Binding an acidic, aromatic site on a Massilia acetyltransferase

A surface that mixes aromatic rings with carboxylates poses two problems at once: a binder has to cover the nonpolar patches, yet leave each nearby charge with water or a polar partner. The site on this target, a putative acetyltransferase from Massilia, was of that kind, and the binder was a nanobody.

Target sequence: MTVPLQPADSRFAIERATREDQVLLFRMLQFYYFEATQWSGEDLLEDGLFESDPAGVASYCEPDGVDAAWLLKVDGHPAGVVLVELIPFEGGQIRELADLFVMPKYRGLGLAEAATRKIVPGHEGPWLVSVFRKDERALRYWQGAFARLPFRSVQPGPHHALFHQFIINGDVPD

Starting nanobody: QVQLQESGGGLVQAGGSLRLSCAASGSVSERAIMGWYRQAPGKQREFVAISKPLMNIYAGSVKGRFTISRDNAKNTVYLQMNSLEPEDTAVYYCNVDQLDESYWGQGTQVTVSA

The predicted pose of the binder on its target:
Amino acid sequence: MTVPLQPADSRFAIERATREDQVLLFRMLQFYYFEATQWSGEDLLEDGLFESDPAGVASYCEPDGVDAAWLLKVDGHPAGVVLVELIPFEGGQIRELADLFVMPKYRGLGLAEAATRKIVPGHEGPWLVSVFRKDERALRYWQGAFARLPFRSVQPGPHHALFHQFIINGDVPD
Amino acid sequence: QVQLQESGGGLVQAGGSLRLSCAASGSVSERAIMGWYRQAPGKQREFVAISKPLMNIYAGSVKGRFTISRDNAKNTVYLQMNSLEPEDTAVYYCNVDQLDESYWGQGTQVTVSA
């Protein structure tokens, strides 16, 4: 069975965050940080947040920015976030799918895969994926995505003691 | 090319605190992973804490006691070490990882006496 190249489920909305979304993005990320404490070791701050300043995510909401965030919704409700960052690599830069988070209620619907397909068009690259070695859920997701999505290539990235690293579509068609 | 200058190590009694600093010279991306590792005598170097743009990650043995922070304007990473125990005695190394390039400091000794 072949997964469609773009979301087929009319319940999903996968949209790039704008400046209007900065507070929503900030709040959605608190749920990600909460879940990540299973492996990150971070403590909740005294104000009840893992991060107190919404300005820390402002760069992801700029329309022409090198960073980006994608807001994932199911039936009009916020359901997840994908962050994209520009990272130094081999004397230049590579885009990274830096974080991918789906609220537990909305898992198992194919939302993360639909988001990945929209954000990383099949032949375009290169993209970096880094997964903290103790983040078992993220690793299972990416292993499945690498098997099902029509990427031109998936190669190991540089070795890192703490991360599994992968390069998607690293080959250059010439 | 990146060079790292560590400071703040020393001798402290159990229960005490120290703050390590590591200043990076050269071009360091705000997206680089900066962090601390340590090596006790006769043991392998082990992860202590790393700072990523939106998240810090700690080894289980130090969580709740150590706090990493980062000042991108100064290209400097800090490690606040509280409630120190003799088992924290080690040489602490600063690391900057720019994906395909990894830079290490020379290390600073931390000794925690009973």
């Amino acid at each position: 069975m072949t997964v469609p190249l773009q979301p087929a489920d009319s319940r999903f909305a996968i949209e790039r965050a704008t400046r209007e979304d900065q507070v929503l993005l900030f709040r959605m990320l608190q749920f990600y940080y909460f879940e990540a404490t299973q492996w990150s070791g971070e403590d909740l701050l005294e104000d009840g947040l893992f991060e107190s300043d919404p300005a820390g995510v402002a760069s992801y909401c700029e329309p022409d920015g090198v960073d980006a965030a994608w807001l994932l919704k199911v039936d009009g409700h916020p359901a997840g976030v994908v962050l994209v960052e520009l990272i130094p690599f081999e004397g230049g830069q590579i885009r990274e799918l830096a974080d991918l988070f789906v609220m537990p209620k909305y898992r198992g619907l194919g939302l993360a895969e639909a988001a990945t397909r929209k954000i990383v068009p099949g032949h375009e690259g290169p993209w970096l994926v880094s997964v903290f070695r103790k983040d078992e859920r993220a690793l299972r997701y990416w292993q499945g995505a690498f098997a099902r999505l029509p990427f031109r290539s998936v190669q190991p990235g540089p070795h890192h003691a703490l991360f599994h690293q992968f390069i998607i579509n690293g080959d250059v068609p010439d | 090319q990146v060079q790292l200058q560590e400071s703040g190590g020393g001798l402290v009694q159990a229960g005490g605190s120290l703050r390590l600093s590591c200043a990076a010279s050269g071009s360091v991306s705000e997206r680089a992973i900066m962090g601390w590792y340590r090596q006790a005598p006769g043991k392998q170097r082990e992860f202590v804490a790393i700072s990523k743009p939106l998240m810090n990650i700690y080894a289980g043995s130090v969580k709740g006691r150590f706090t990493i922070s980062r000042d991108n304007a100064k290209n400097t990473v800090y490690l606040q070490m509280n409630s120190l125990e003799p088992e924290d005695t080690a040489v602490y190394y600063c690391n900057v990882d720019q994906l395909d390039e990894s830079y290490w400091g020379q290390g600073t000794q931390v000794t925690v006496s009973a």

All structures and changes in binding described here were computed, and none was measured. Residues were numbered sequentially along each chain, not by an antibody scheme. Each design was made from, and compared with, the best one so far, called the parent.

1. S to E at position 29, in CDR1, lowered predicted affinity. Both side chains rested against target P88, so the glutamate added a charge without finding a partner, perhaps a liability beside an acidic surface. The starting nanobody remained the parent.

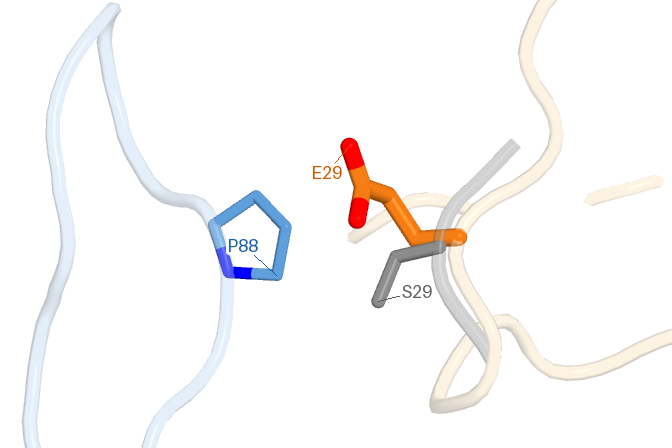
S to E at position 29 is shown beside target P88, with the old side chain gray, the new one orange and the target blue. The close-ups each come from a single predicted structure, whose polar contacts are dashed; the text follows the consensus of the predictions, so the two can differ.

2. I to L at position 50 and M to I at position 55, both in CDR2, brought a large predicted loss. L50 kept the contacts with target L162 and F163. M55 had lain against target Y32, Y33, A36 and W39, whereas I55 gave up Y33 and A36 and met S40. Binder N56 also lost its backbone hydrogen bond to target E42. A branched residue may have fitted this helical face less well than flexible methionine, but neither substitution was tested alone.

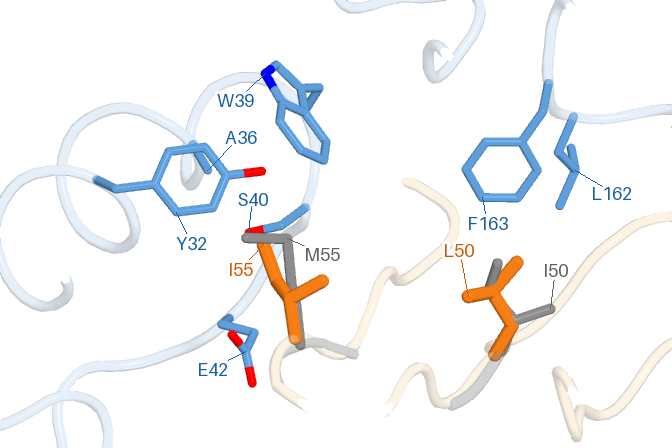
M to I at position 55 and I to L at position 50 are shown with target Y32, A36, W39, S40, E42, L162 and F163.

3. With S to D at position 29, predicted affinity was lower. The contact with target P88 persisted and nothing else shifted. Since acids of both lengths had fared worse than serine, charge seemed a likelier cause than reach.

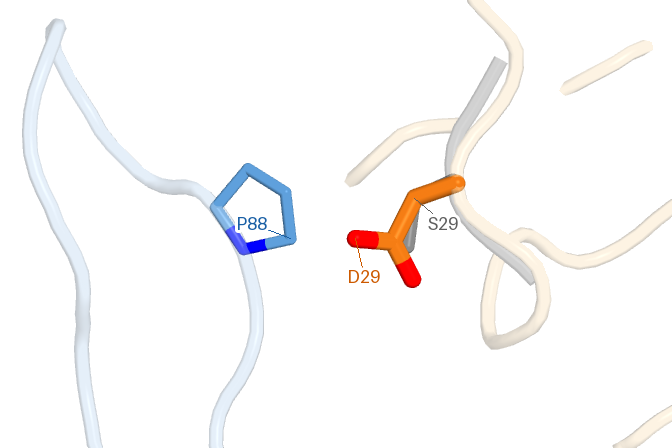
S to D at position 29 is shown beside target P88.

4. Q to L at position 98, in CDR3, gave a predicted gain. Glutamine had only grazed target P88, and leucine brushed both P88 and F89. Binder R31 gained a hydrogen bond to target S59, and the backbone of binder L99 gained one to target Q165, although some other contacts lapsed. Leucine may have suited its nonpolar neighbours or helped the loop settle. This design became the parent.

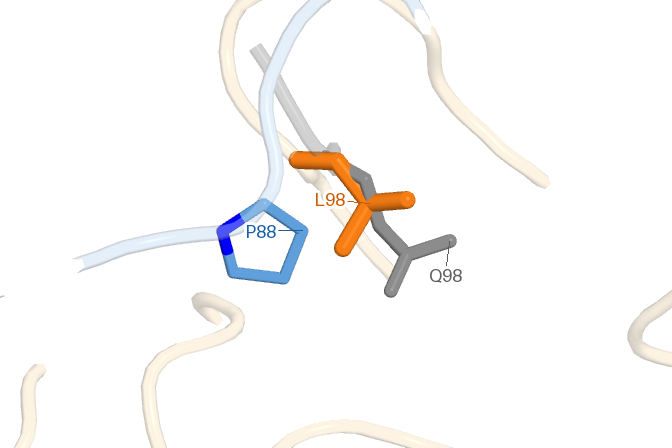
Q to L at position 98 is shown near target P88.

5. Pairing S to D at position 29 with D to E at position 100, in CDR3, produced a predicted loss. D29 still touched target P88. E100 kept its contact with target F89 and its hydrogen bond to the backbone of target E90, but left P158. The two hydrogen bonds gained in design 4 disappeared. Given design 3, D29 was a plausible cause.

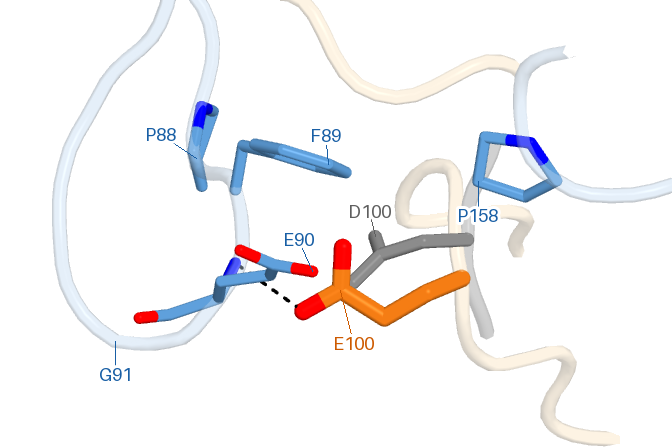
D to E at position 100 is shown with target P88, F89, E90, G91 and P158.

6. Predicted affinity was much lower after S to D at position 29 and R to F at position 31. In CDR1, R31 had formed a salt bridge with target D67 and a hydrogen bond with target S59. Phenylalanine lay against target D67, E85 and I87 but could make neither bond. Covering carboxylates with an uncharged ring probably added to any cost of D29.

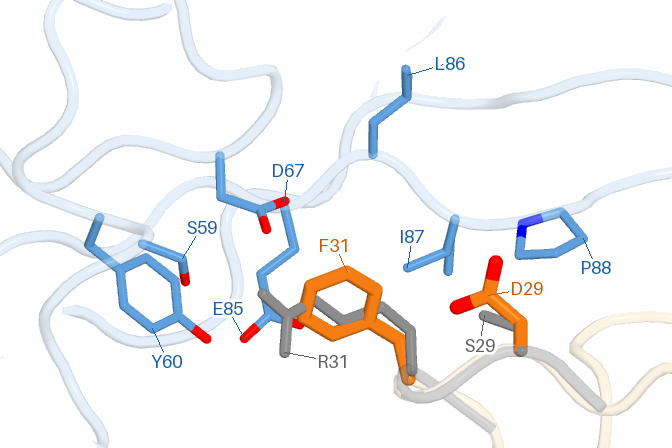
R to F at position 31 and S to D at position 29 are shown with target S59, D67, E85, I87 and P88.

7. P to S at position 53, in CDR2, together with D to E at position 100 raised predicted affinity. Proline had scarcely reached target Y60 and E85, while serine hydrogen-bonded to both. Salt bridges also formed from binder R31 to target E85 and from binder K52 to target E96. E100 lost target P158 and sat near the like charge of target E90. The contacts pointed to serine, which can donate hydrogen bonds as proline cannot, though its effect was not isolated. Both substitutions passed into the new parent.

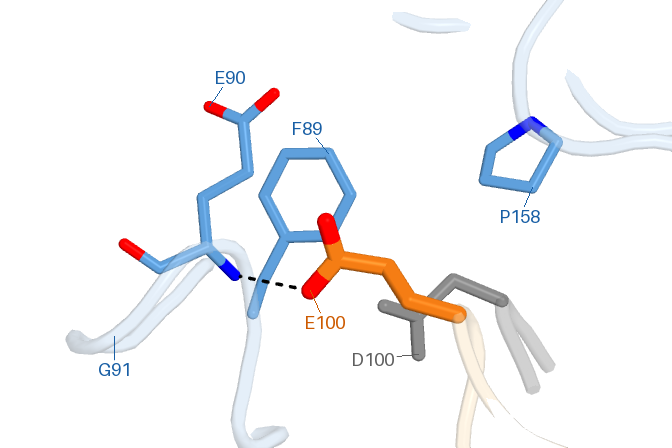
D to E at position 100 is shown with target F89, E90, G91 and P158.

8. S to D at position 102, in CDR3, left predicted affinity about the same. Neither residue made a lasting contact with the target, so the charge presumably stayed in water. Binder D97 lost its hydrogen bond to target H160 at no evident cost. The parent was retained.

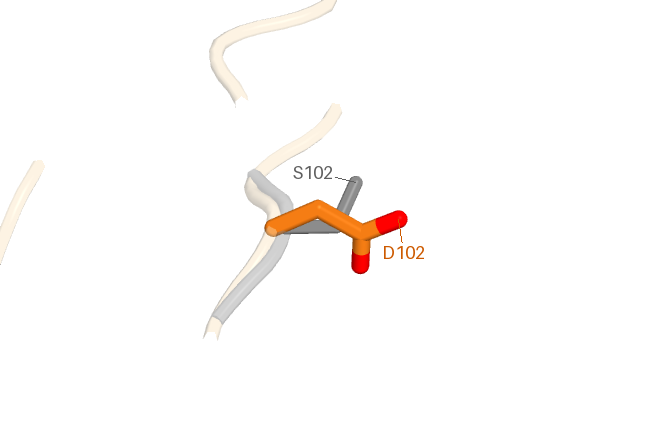
S to D at position 102 is shown with no target residue close enough to draw.

9. D to N at position 97, in CDR3, combined with S to D at position 102 yielded a predicted gain. N97 rested against target H160 instead of hydrogen-bonding to it, and D102 still had no steady contact. Binder L98 now lay against target F89, binder E100 met target P158, and binder E101 hydrogen-bonded to the backbone of target E90. As D102 alone had been neutral, N97 probably mattered, by itself or with D102, perhaps by reseating the loop. Both were carried forward.

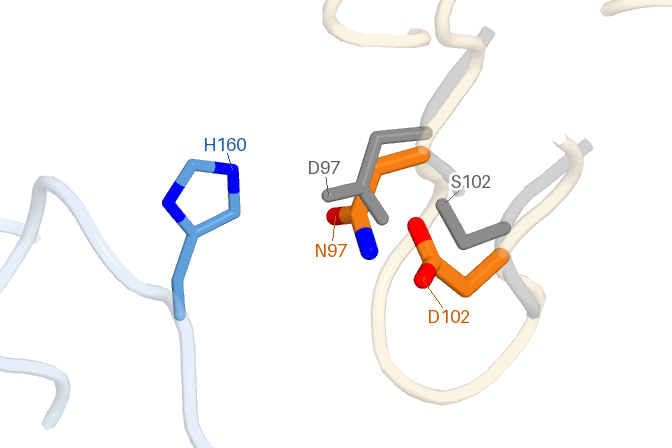
D to N at position 97 and S to D at position 102 are shown with target H160.

10. L to I at position 54, in CDR2, and E to V at position 100 made no appreciable difference to predicted affinity. I54 kept target Y33 and Y60, added L29, Y32 and L83, and made a backbone hydrogen bond to Y33. V100 still touched target P158, but binder E101 lost its bond to target E90. The effects could have cancelled or both been small, and the pair was not kept.

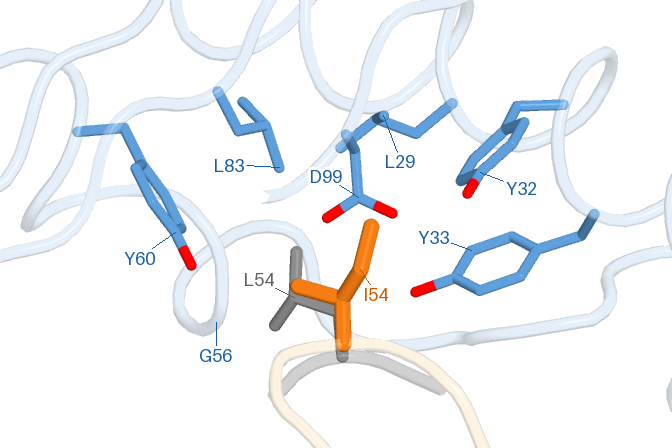
L to I at position 54 is shown among target L29, Y32, Y33, Y60 and L83.

11. After I to F at position 57, in CDR2, predicted affinity was essentially unchanged. The ring kept target W39, S40 and F132 and also reached F163, while binder L54 lost target Y33. This aromatic patch apparently had room for more bulk without rewarding it, and I57 stayed.

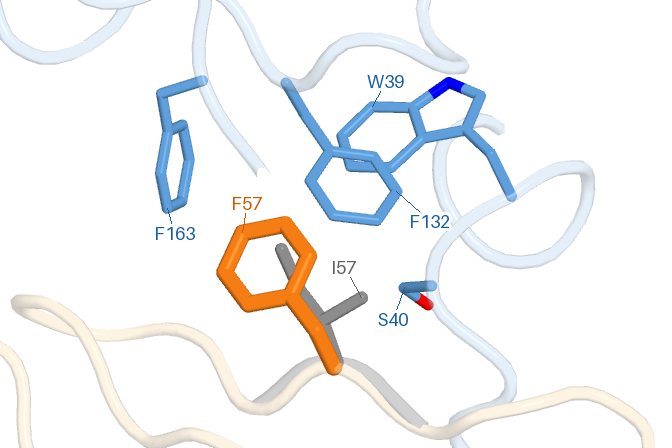
I to F at position 57 is shown with target W39, S40, F132 and F163.

12. R to L at position 31 with S to P at position 53 caused a large predicted loss. L31 still touched target E85 and I87, but the salt bridges to target D67 and E85 were gone, as was the serine's hydrogen bond to E85. Binder K52 also lost its bridge to target E96. Depriving these acids of partners was the likely cost, though the share of each substitution was unknown.

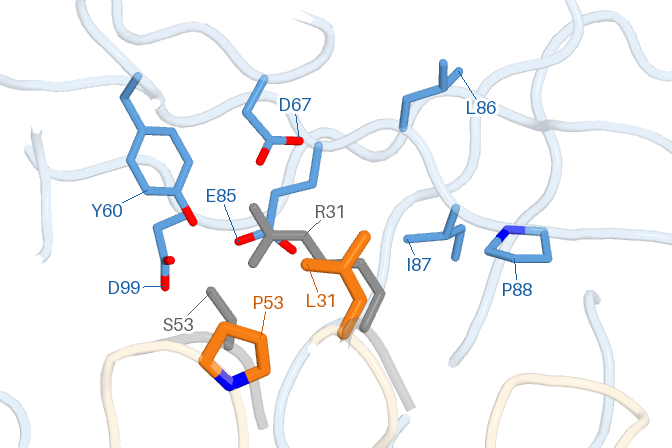
R to L at position 31 and S to P at position 53 are shown with target Y60, D67, E85 and I87.

13. I to V at position 57 lowered predicted affinity. Valine touched the same target residues, W39, S40 and F132, so the contacts alone did not explain the result. With phenylalanine tolerated, one inference was that the patch needed at least the bulk of isoleucine.

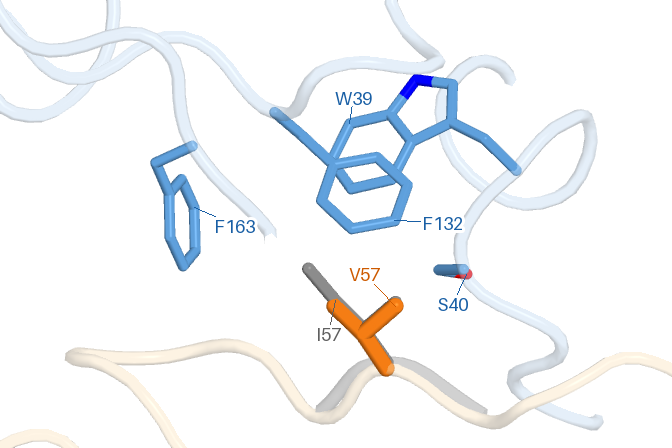
I to V at position 57 is shown with target W39, S40, F132 and F163.

14. Y to L at position 58, in CDR2, gave neither a predicted gain nor a loss. Both residues lay against target G41 and E42 and shared a main-chain hydrogen bond with target S40. That bond did not require a ring, which may explain the tolerance. The parent stood.

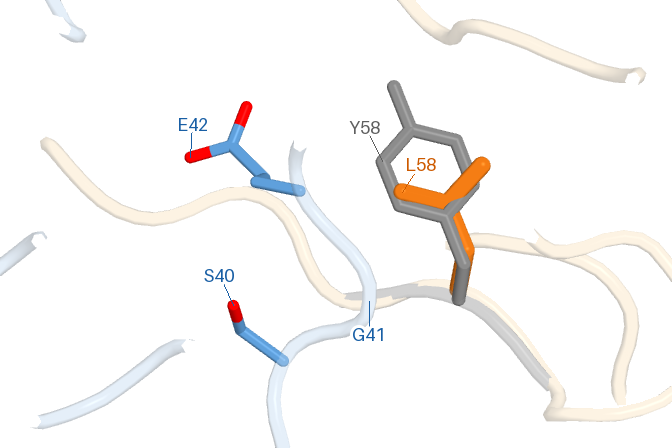
Y to L at position 58 is shown with target S40, G41 and E42.

15. On its own, L to I at position 54 left predicted affinity level with the parent's and was not adopted. The extra contacts with target L29, Y32 and L83 returned, so touching more residues did not in itself improve a design. By comparison, the valine at position 100 in design 10 also appeared roughly neutral.

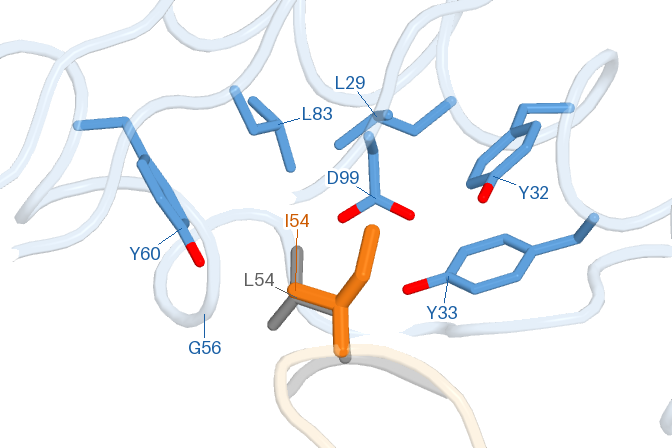
L to I at position 54 is shown with target L29, Y32, Y33, Y60 and L83.

16. With S to L at position 53 and L to V at position 54, predicted affinity was far lower. L53 pressed against target E85 without a hydrogen bond, and binder R31 lost its salt bridge to that acid. V54 kept target Y60 but traded Y33 for L83. A covered, unpaired carboxylate was a plausible cause, although the smaller valine could have contributed.

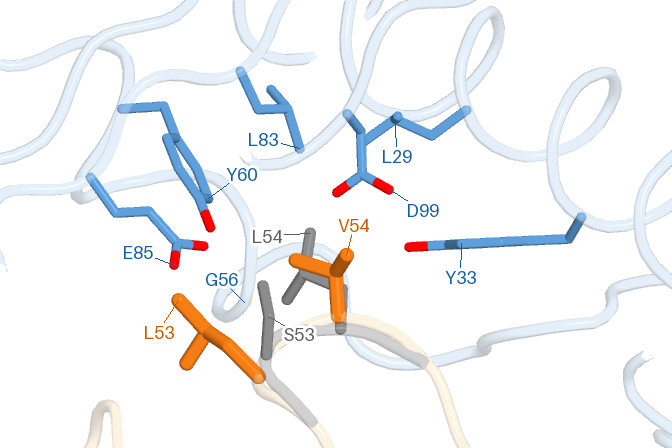
L to V at position 54 and S to L at position 53 are shown with target Y33, Y60, L83 and E85.

Design 9 was the best overall, with a confidently modelled interface and much higher predicted affinity than the start. It carried P to S at position 53, D to N at position 97, Q to L at position 98, D to E at position 100 and S to D at position 102.

Final nanobody: QVQLQESGGGLVQAGGSLRLSCAASGSVSERAIMGWYRQAPGKQREFVAISKSLMNIYAGSVKGRFTISRDNAKNTVYLQMNSLEPEDTAVYYCNVNLLEEDYWGQGTQVTVSA

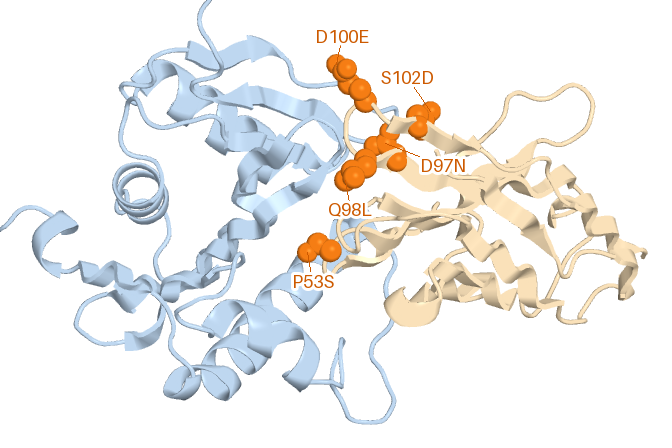
The final complex is shown with the target pale blue, the binder pale orange and the side chains that differ from the start as orange spheres.

The predictions favored a binder that gave the target's acids partners: arginine at position 31 for target D67 and E85, lysine at 52 for target E96, and a small hydrogen-bond donor at 53 for target E85. Nonpolar side chains covered much of the rest, with binder I50 on target L162 and F163, binder L54 and M55 on the helical aromatics, and a residue at least as large as isoleucine at 57. In CDR3, the predictions favored leucine at 98, which joined binder L99 on target I87 and F89, and neutral asparagine at 97 in the company of binder D102.

Isoleucine at 54, phenylalanine at 57, leucine at 58 and valine at 100 were tolerated without predicted benefit. The changes to avoid were an acid at 29, valine at 57 and, on the evidence of paired substitutions, nonpolar residues at 31 or 53 and the combination of leucine at 50 with isoleucine at 55.